Researcher: How does a small helical binder grip a surface where exposed aromatic rings sit among charged side chains? The target is a T20D4.11-like domain-containing protein from Caenorhabditis nigoni.

Target sequence: MLDSKLLKFSMAIEFPECRDKMESNKTACFENWDPFPDALDEEKDEKKKEELKKDGCKNYFGKDKCLKKFITETCSEKEWQRFHDHFISYGNFFLSCDFKDV

Starting minibinder: SKLSYRAQLMATILLHSALRAIELGGPSREIREAFRILRKYAGEGYSMETPEDVIRTLMSMSDDELNRMEERTMSSPKGRKALKLLFKSIYMPP

Backbone model:
Amino acid sequence: MLDSKLLKFSMAIEFPECRDKMESNKTACFENWDPFPDALDEEKDEKKKEELKKDGCKNYFGKDKCLKKFITETCSEKEWQRFHDHFISYGNFFLSCDFKDV
Amino acid sequence: SKLSYRAQLMATILLHSALRAIELGGPSREIREAFRILRKYAGEGYSMETPEDVIRTLMSMSDDELNRMEERTMSSPKGRKALKLLFKSIYMPP
Repeated sequence: MLDSKLLKFSMAIEFPECRDKMESNKTACFENWDPFPDALDEEKDEKKKEELKKDGCKNYFGKDKCLKKFITETCSEKEWQRFHDHFISYGNFFLSCDFKDV
Repeated sequence: SKLSYRAQLMATILLHSALRAIELGGPSREIREAFRILRKYAGEGYSMETPEDVIRTLMSMSDDELNRMEERTMSSPKGRKALKLLFKSIYMPP
């Protein structure tokens, strides 16, 4: 049986309603948001791979954090905070981002 | 808990991508292939042929098995790519 903590992570994503609103109010910021580009997994040059990771981390929430503005306006500040906290975990998980400066 | 935070993140992706696939009436070919790739890292005796199998497998796996699955998956380019695809399928459906 899955840990109730795992289910809590799942339930903390009340994004179905916010996601539907975001899809209905698409902006270039959301449509161009690609936090985990396929090129990162295909790149064999370690120097280029590190550059891709650095760029991904810097713009993890879009250029100039445009996703913050978009989600706050489309859903709420509360939903933005939940999105932010959730995706920080996956940014570290997939990209090894240091979010001290993000 | 004995279950690592990283394995919890992986399990969350697997759970939600499986639930999303059920909601959409079944997994796409790409999602089925991603599950098939990840099944290889779950170990012998487990199935991820259907989204229902994925959920059942997650419920059956021990904390140690999930930890090892995460280590194997994230050490492999194919594993990372498959898991990223499943993650995207939760939030950015086709």

Modeller: It has to cover the rings without stranding charges. Every structure and outcome here is computed, and no affinity is measured.

Researcher: Take Phe87→Leu + Tyr91→Gln + Met92→Ile, in the binder's last helix and tail. Phe87 rests on the target's Phe36, Phe87, Tyr90 and Phe94. Tyr91 touches target Phe15 and Phe87 and hydrogen-bonds to His86, while Met92 meets target Trp33 and Pro35.

Modeller: This ranks far worse, with no reliable pose. Lost nonpolar contact may be responsible, but no single mutation can be blamed.

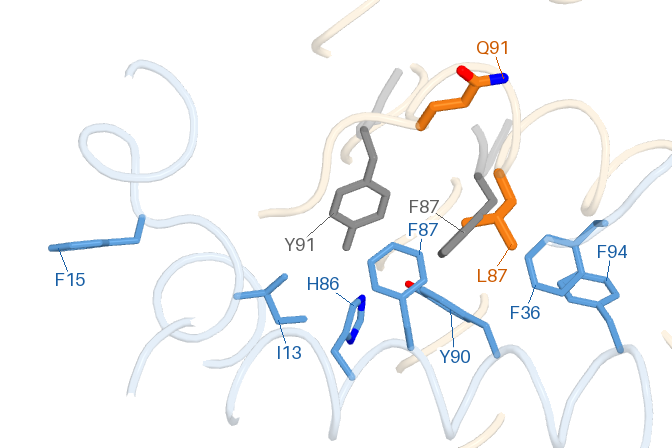
Phe87→Leu + Tyr91→Gln near target Phe36, His86 and Tyr90, with old side chains gray, new ones orange and target residues blue. Dashes in these pictures mark polar contacts in a single prediction; only those that persist from model to model count as bonds in the text.

Researcher: What about Asn67→Glu in helix 4, where Asn makes no lasting target contact?

Modeller: The rank is essentially unchanged. Glu also stays clear of the target, so its charge probably matters little.

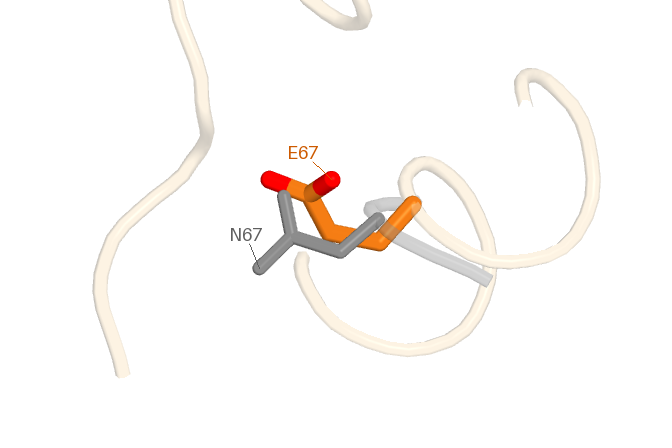
Asn67→Glu, with no target residue near enough to draw.

Researcher: And Phe87→Leu alone, against that aromatic cluster?

Modeller: It ranks about level. Leu reaches the same target residues, suggesting a ring is unnecessary here.

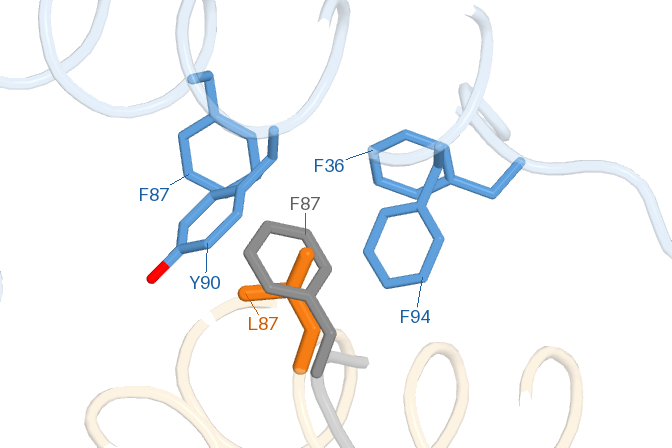
Phe87→Leu among target Phe36, Phe87, Tyr90 and Phe94.

Researcher: Glu70 in helix 4 lies against target Phe93. How does Glu70→Ile fare?

Modeller: It is computed to be unfavorable. Ile still touches Phe93, and binder Leu9 loses a backbone hydrogen bond to target Tyr90. That bond also disappears in neutral variants, so the contacts leave this unexplained.

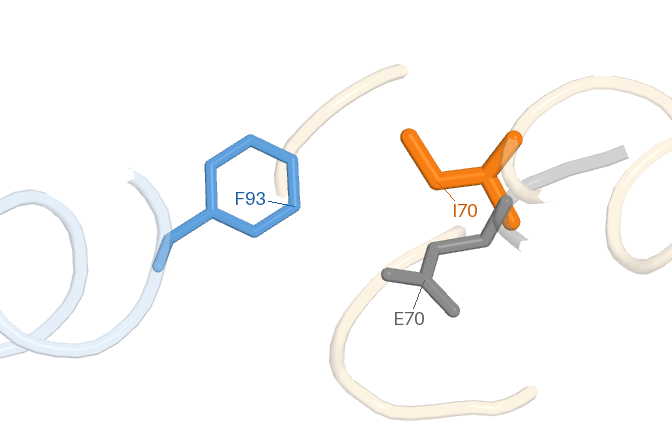
Glu70→Ile beside target Phe93.

Researcher: Does Met92→Ile alone matter, given Met's contact with target Trp33 and Pro35?

Modeller: The rank hardly moves, although Ile only grazes Trp33. The earlier triple's collapse therefore probably comes from Tyr91→Gln or from the combination.

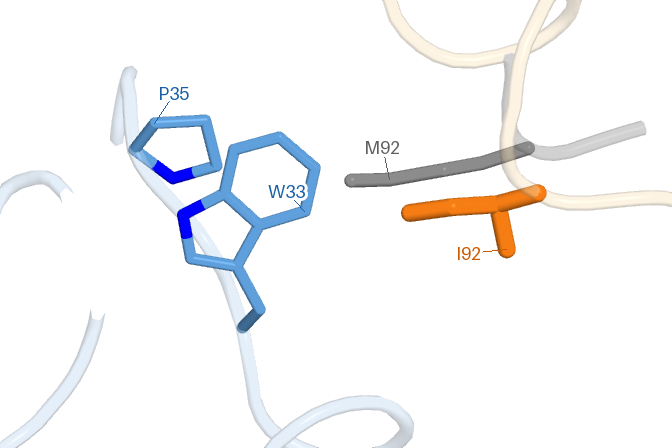
Met92→Ile near target Trp33 and Pro35.

Researcher: Consider Arg6→Lys + Ile13→Ser + Ile90→Trp. In helix 1, Arg6 touches target Phe93, and Ile13 target Tyr90 and Phe94. Ile90, in helix 5, just brushes target Arg19.

Modeller: This ranks better and becomes the working design. Lys6 keeps Phe93, Ser13 scarcely reaches Tyr90, and Trp90 settles against target Ile13 and Arg19. Binder Glu23 also forms a salt bridge with Arg19. The broad indole plausibly adds useful surface, but the mutations share the credit.

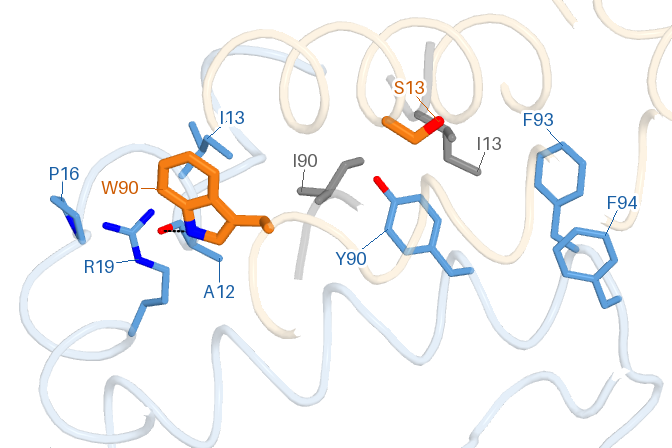
Ile90→Trp + Ile13→Ser, with target Ile13, Arg19, Tyr90 and Phe94.

Researcher: Binder Phe87 now contacts target Phe36, Tyr90, Phe93 and Phe94. What does Phe87→Ile do?

Modeller: It is predicted to boost binding and joins the working design. Ile exchanges contact with Phe93 for the target's Phe87, and binder Leu9 regains its backbone bond to target Tyr90. A compact branched side chain may let the helices seat better.

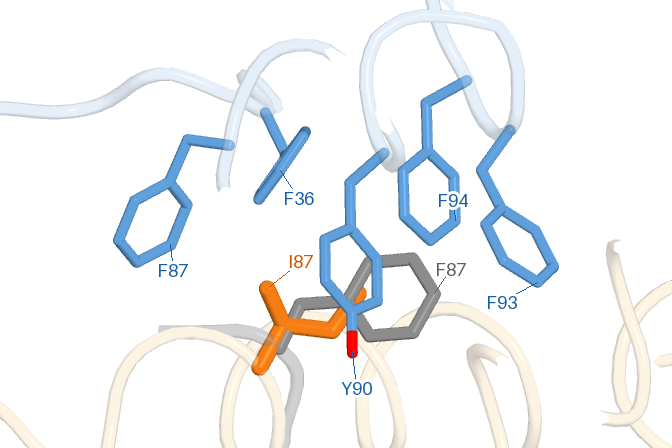
Phe87→Ile among target Phe36, Phe87, Tyr90, Phe93 and Phe94.

Researcher: How about Met10→Val + Thr12→Ile + Leu66→Trp? Met10 skims target Phe93, Thr12 hydrogen-bonds to the backbone of target Phe9, and Leu66 skims target Lys5 and Phe9.

Modeller: That variant is much less likely to bind, by the model. Val10 packs against Phe93, but Ile12 only brushes target His86 and Tyr90, and Trp66 finds no stable partner. Losing Thr's hydroxyl is one possible cause.

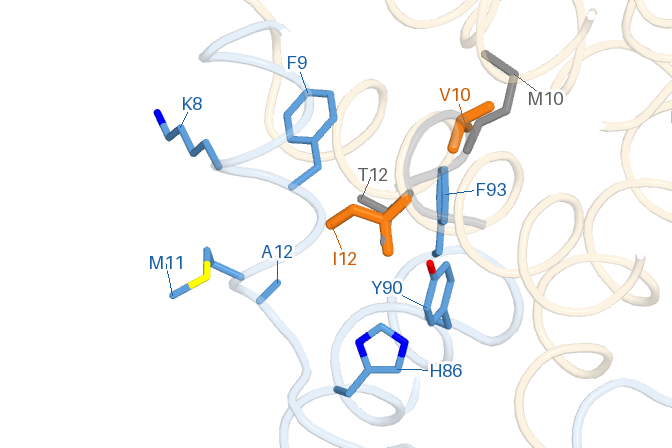
Thr12→Ile + Met10→Val near target Phe9, His86, Tyr90 and Phe93.

Researcher: Take Tyr5→Trp + Ala11→Lys + Leu58→His. Tyr5 hydrogen-bonds to target Ser89, Ala11 sits against target Phe9, and Leu58 lightly touches target Lys5 and Phe9.

Modeller: It ranks much lower, and the binder shifts. Trp5 lies on target Asn92 and Phe93, while Lys11 and His58 hold no steady contact. Polar replacements may suit the Phe9 patch poorly, though Trp5 could also contribute.

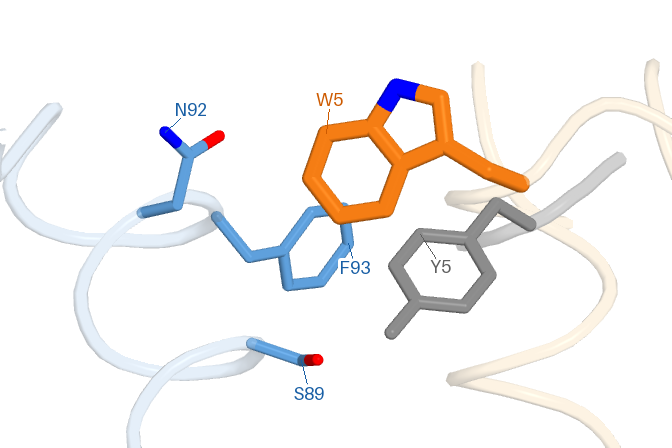
Tyr5→Trp near target Ser89, Asn92 and Phe93.

Researcher: And Lys6→Tyr + Arg20→Tyr + Ile87→Trp? Lys6 touches target Phe93, Arg20 lies against target Arg19 and pairs with target Glu23, and Ile87 occupies the aromatic cluster.

Modeller: The result ranks far worse, and no dependable pose emerges. Trp may overfill the cluster, and Tyr cannot keep the salt bridge, but these effects are inseparable here.

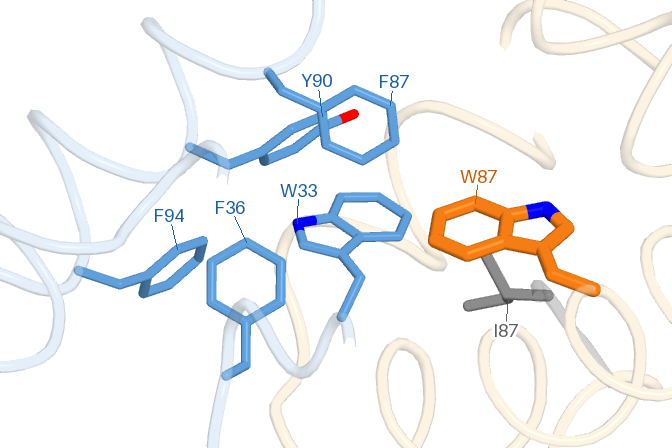
Ile87→Trp amid target Trp33, Phe36, Phe87, Tyr90 and Phe94.

Researcher: Met74 in helix 4 covers target Phe93 and Phe94. What happens with Met74→Trp?

Modeller: The model predicts diminished binding. Trp touches both rings, but binder Glu70 and Leu83 lose Phe93, and binder Arg80 loses Phe94. The rigid indole probably crowds neighbors that flexible Met accommodates.

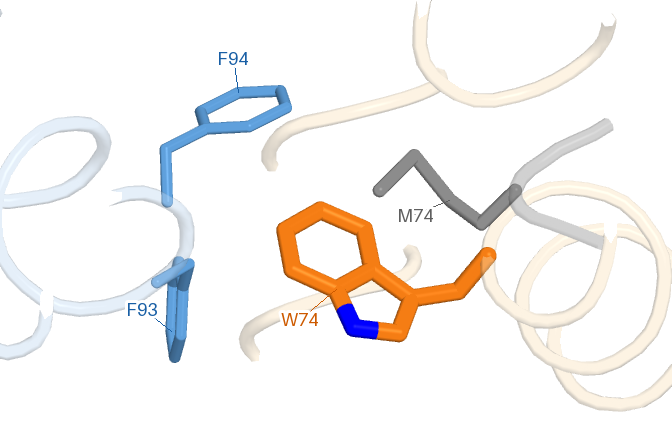
Met74→Trp against target Phe93 and Phe94.

Researcher: Glu23→Lys reverses the helix 1 charge that pairs with target Arg19. Its effect?

Modeller: It is computed to be strongly unfavorable. Lys pairs with target Asp20 instead, and binder Trp90 loses its packing against target Glu14 and Arg19. The acid may hold Arg19 where the indole can lie against it.

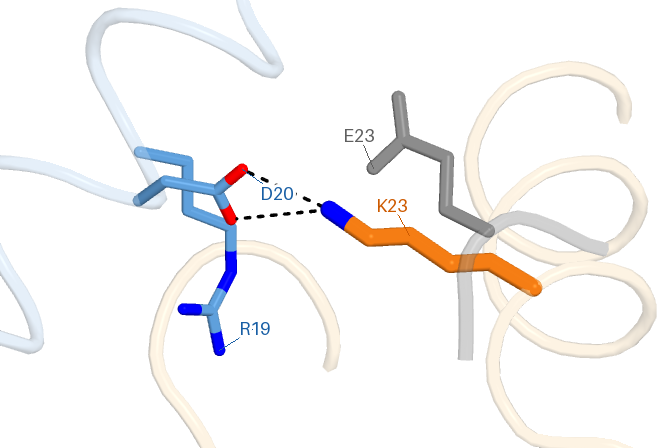
Glu23→Lys near target Arg19 and Asp20.

Researcher: What of Tyr5→Phe + Lys6→Arg + Thr12→Asn? The old residues respectively bond to target Ser89, touch target Phe93 and bond to target Phe9's backbone.

Modeller: They rank on a par with the working design, which stays. Phe5 rests on Ser89, Arg6 keeps Phe93, and Asn12 hydrogen-bonds to target Tyr90. Tyr5's hydroxyl seems dispensable, and position 12 may accept a different polar partner.

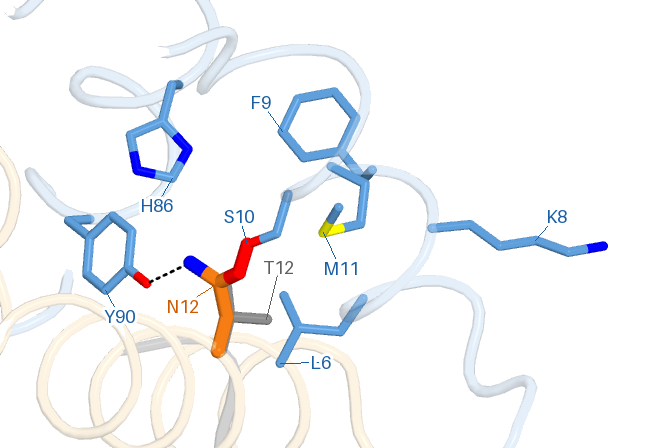
Thr12→Asn near target Phe9 and Tyr90.

Researcher: Leu9 in helix 1 contacts target Ser89, Tyr90 and Phe93, with that backbone bond to Tyr90. How does Leu9→Ile compare?

Modeller: It ranks far lower. Ile keeps Tyr90 and Phe93 but loses Ser89 and the bond, while binder Leu83 comes off Phe93. Branching nearer the backbone probably disturbs a close fit.

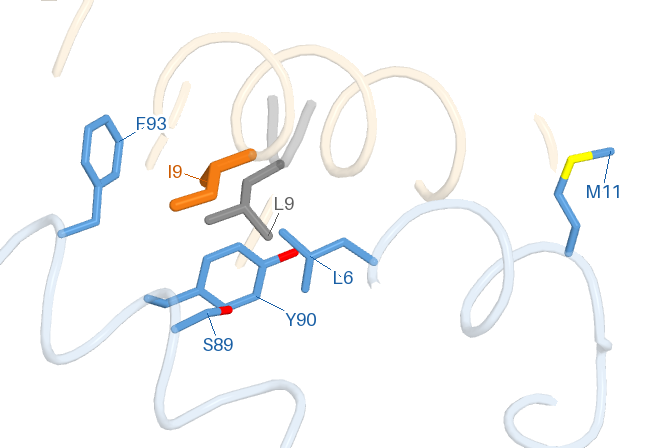
Leu9→Ile beside target Ser89, Tyr90 and Phe93.

Researcher: Consider Lys6→Arg + Thr12→Asn + Trp90→Ile. Lys6 and Thr12 meet target Phe93 and Phe9 as before. Trp90 spans target Ile13, Glu14, Pro16 and Arg19, and hydrogen-bonds to Ile13's backbone.

Modeller: Predicted binding is greatly diminished. Arg6 keeps Phe93, and Asn12 touches Phe9 and bonds to target Tyr90, but Ile90 merely grazes target Glu14, Arg19 and His86. Arg6 and Asn12 are tolerated alongside Phe5, so losing the indole is the likeliest cause.

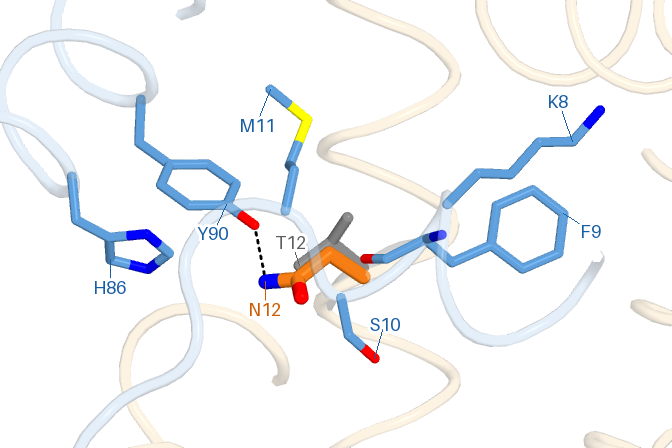
Thr12→Asn in this variant, near target Phe9, His86 and Tyr90.

Researcher: Met61, in a binder loop, makes a backbone hydrogen bond with target Lys5. What about Met61→Tyr?

Modeller: This ranks much worse. Tyr has no persistent target contact, and binder Trp90 and Tyr91 both lose target Arg19. The contacts do not explain why the effect travels so far.

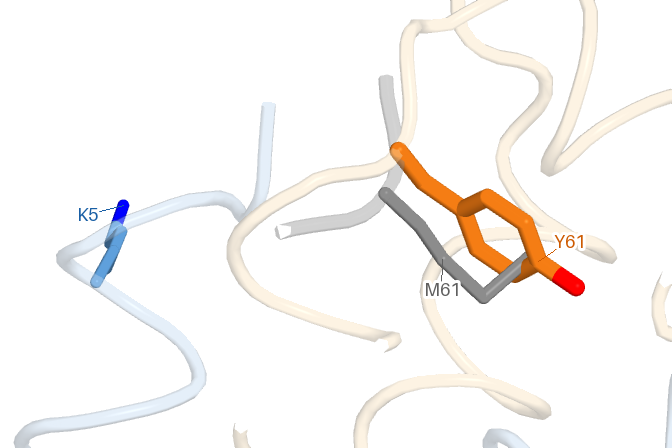
Met61→Tyr near target Lys5.

Researcher: And Met61→Phe, at that same Lys5 contact?

Modeller: Its rank is about unchanged, and the backbone bond survives. A ring seems to fit, which implicates Tyr's hydroxyl.

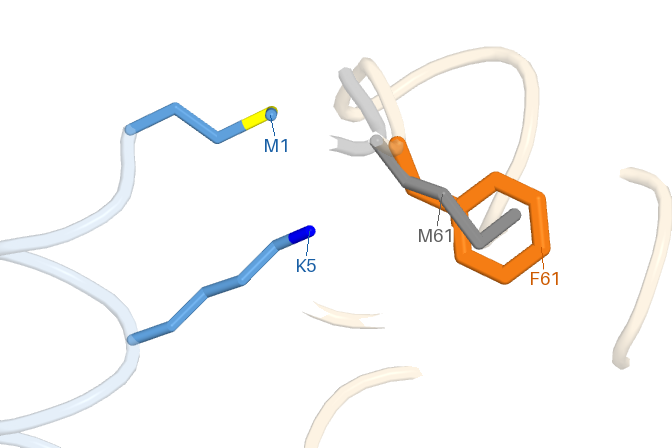
Met61→Phe near target Met1 and Lys5.

Researcher: Which design is best overall?

Modeller: The one carrying Arg6→Lys + Ile13→Ser + Phe87→Ile + Ile90→Trp, which ranks far better than the start.

Final sequence: SKLSYKAQLMATSLLHSALRAIELGGPSREIREAFRILRKYAGEGYSMETPEDVIRTLMSMSDDELNRMEERTMSSPKGRKALKLLIKSWYMPP

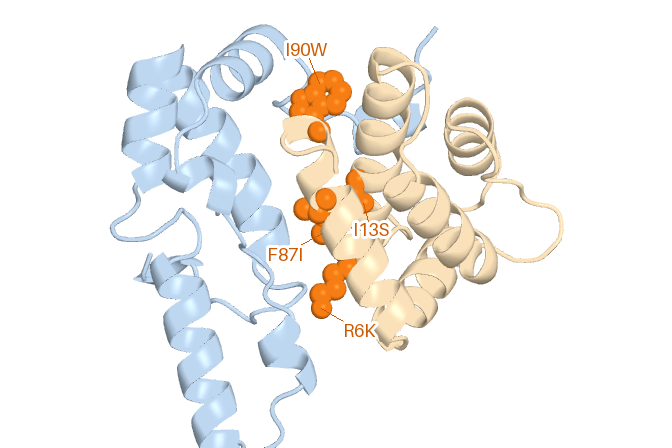
The final complex, with the target pale blue, the binder pale orange and side chains changed from the start as orange spheres.

Researcher: What does this target want from a binder?

Modeller: The predictions favor well-fitted aliphatic side chains over the target's Phe36, Phe87, Tyr90, Phe93 and Phe94: binder Leu9, Met74 and Ile87, with Leu83 alongside. Around target Ile13 and Arg19, they favor a broad Trp at binder position 90 and an acid at 23, and probably the retention of Tyr91. Binder Arg80 and Lys84 pair with target Asp41, though neither is varied here. Position 12 appears to suit a small hydrogen-bonding residue, while 67 and 92 tolerate the changes tried.

The predictions disfavor Ile at binder positions 9 and 70, Trp at 74, Lys at 23 and Tyr at 61. Shape seems to matter more than hydrophobic bulk, since Ile replacing Phe at 87 ranks higher, while Ile replacing Leu at 9 ranks far lower.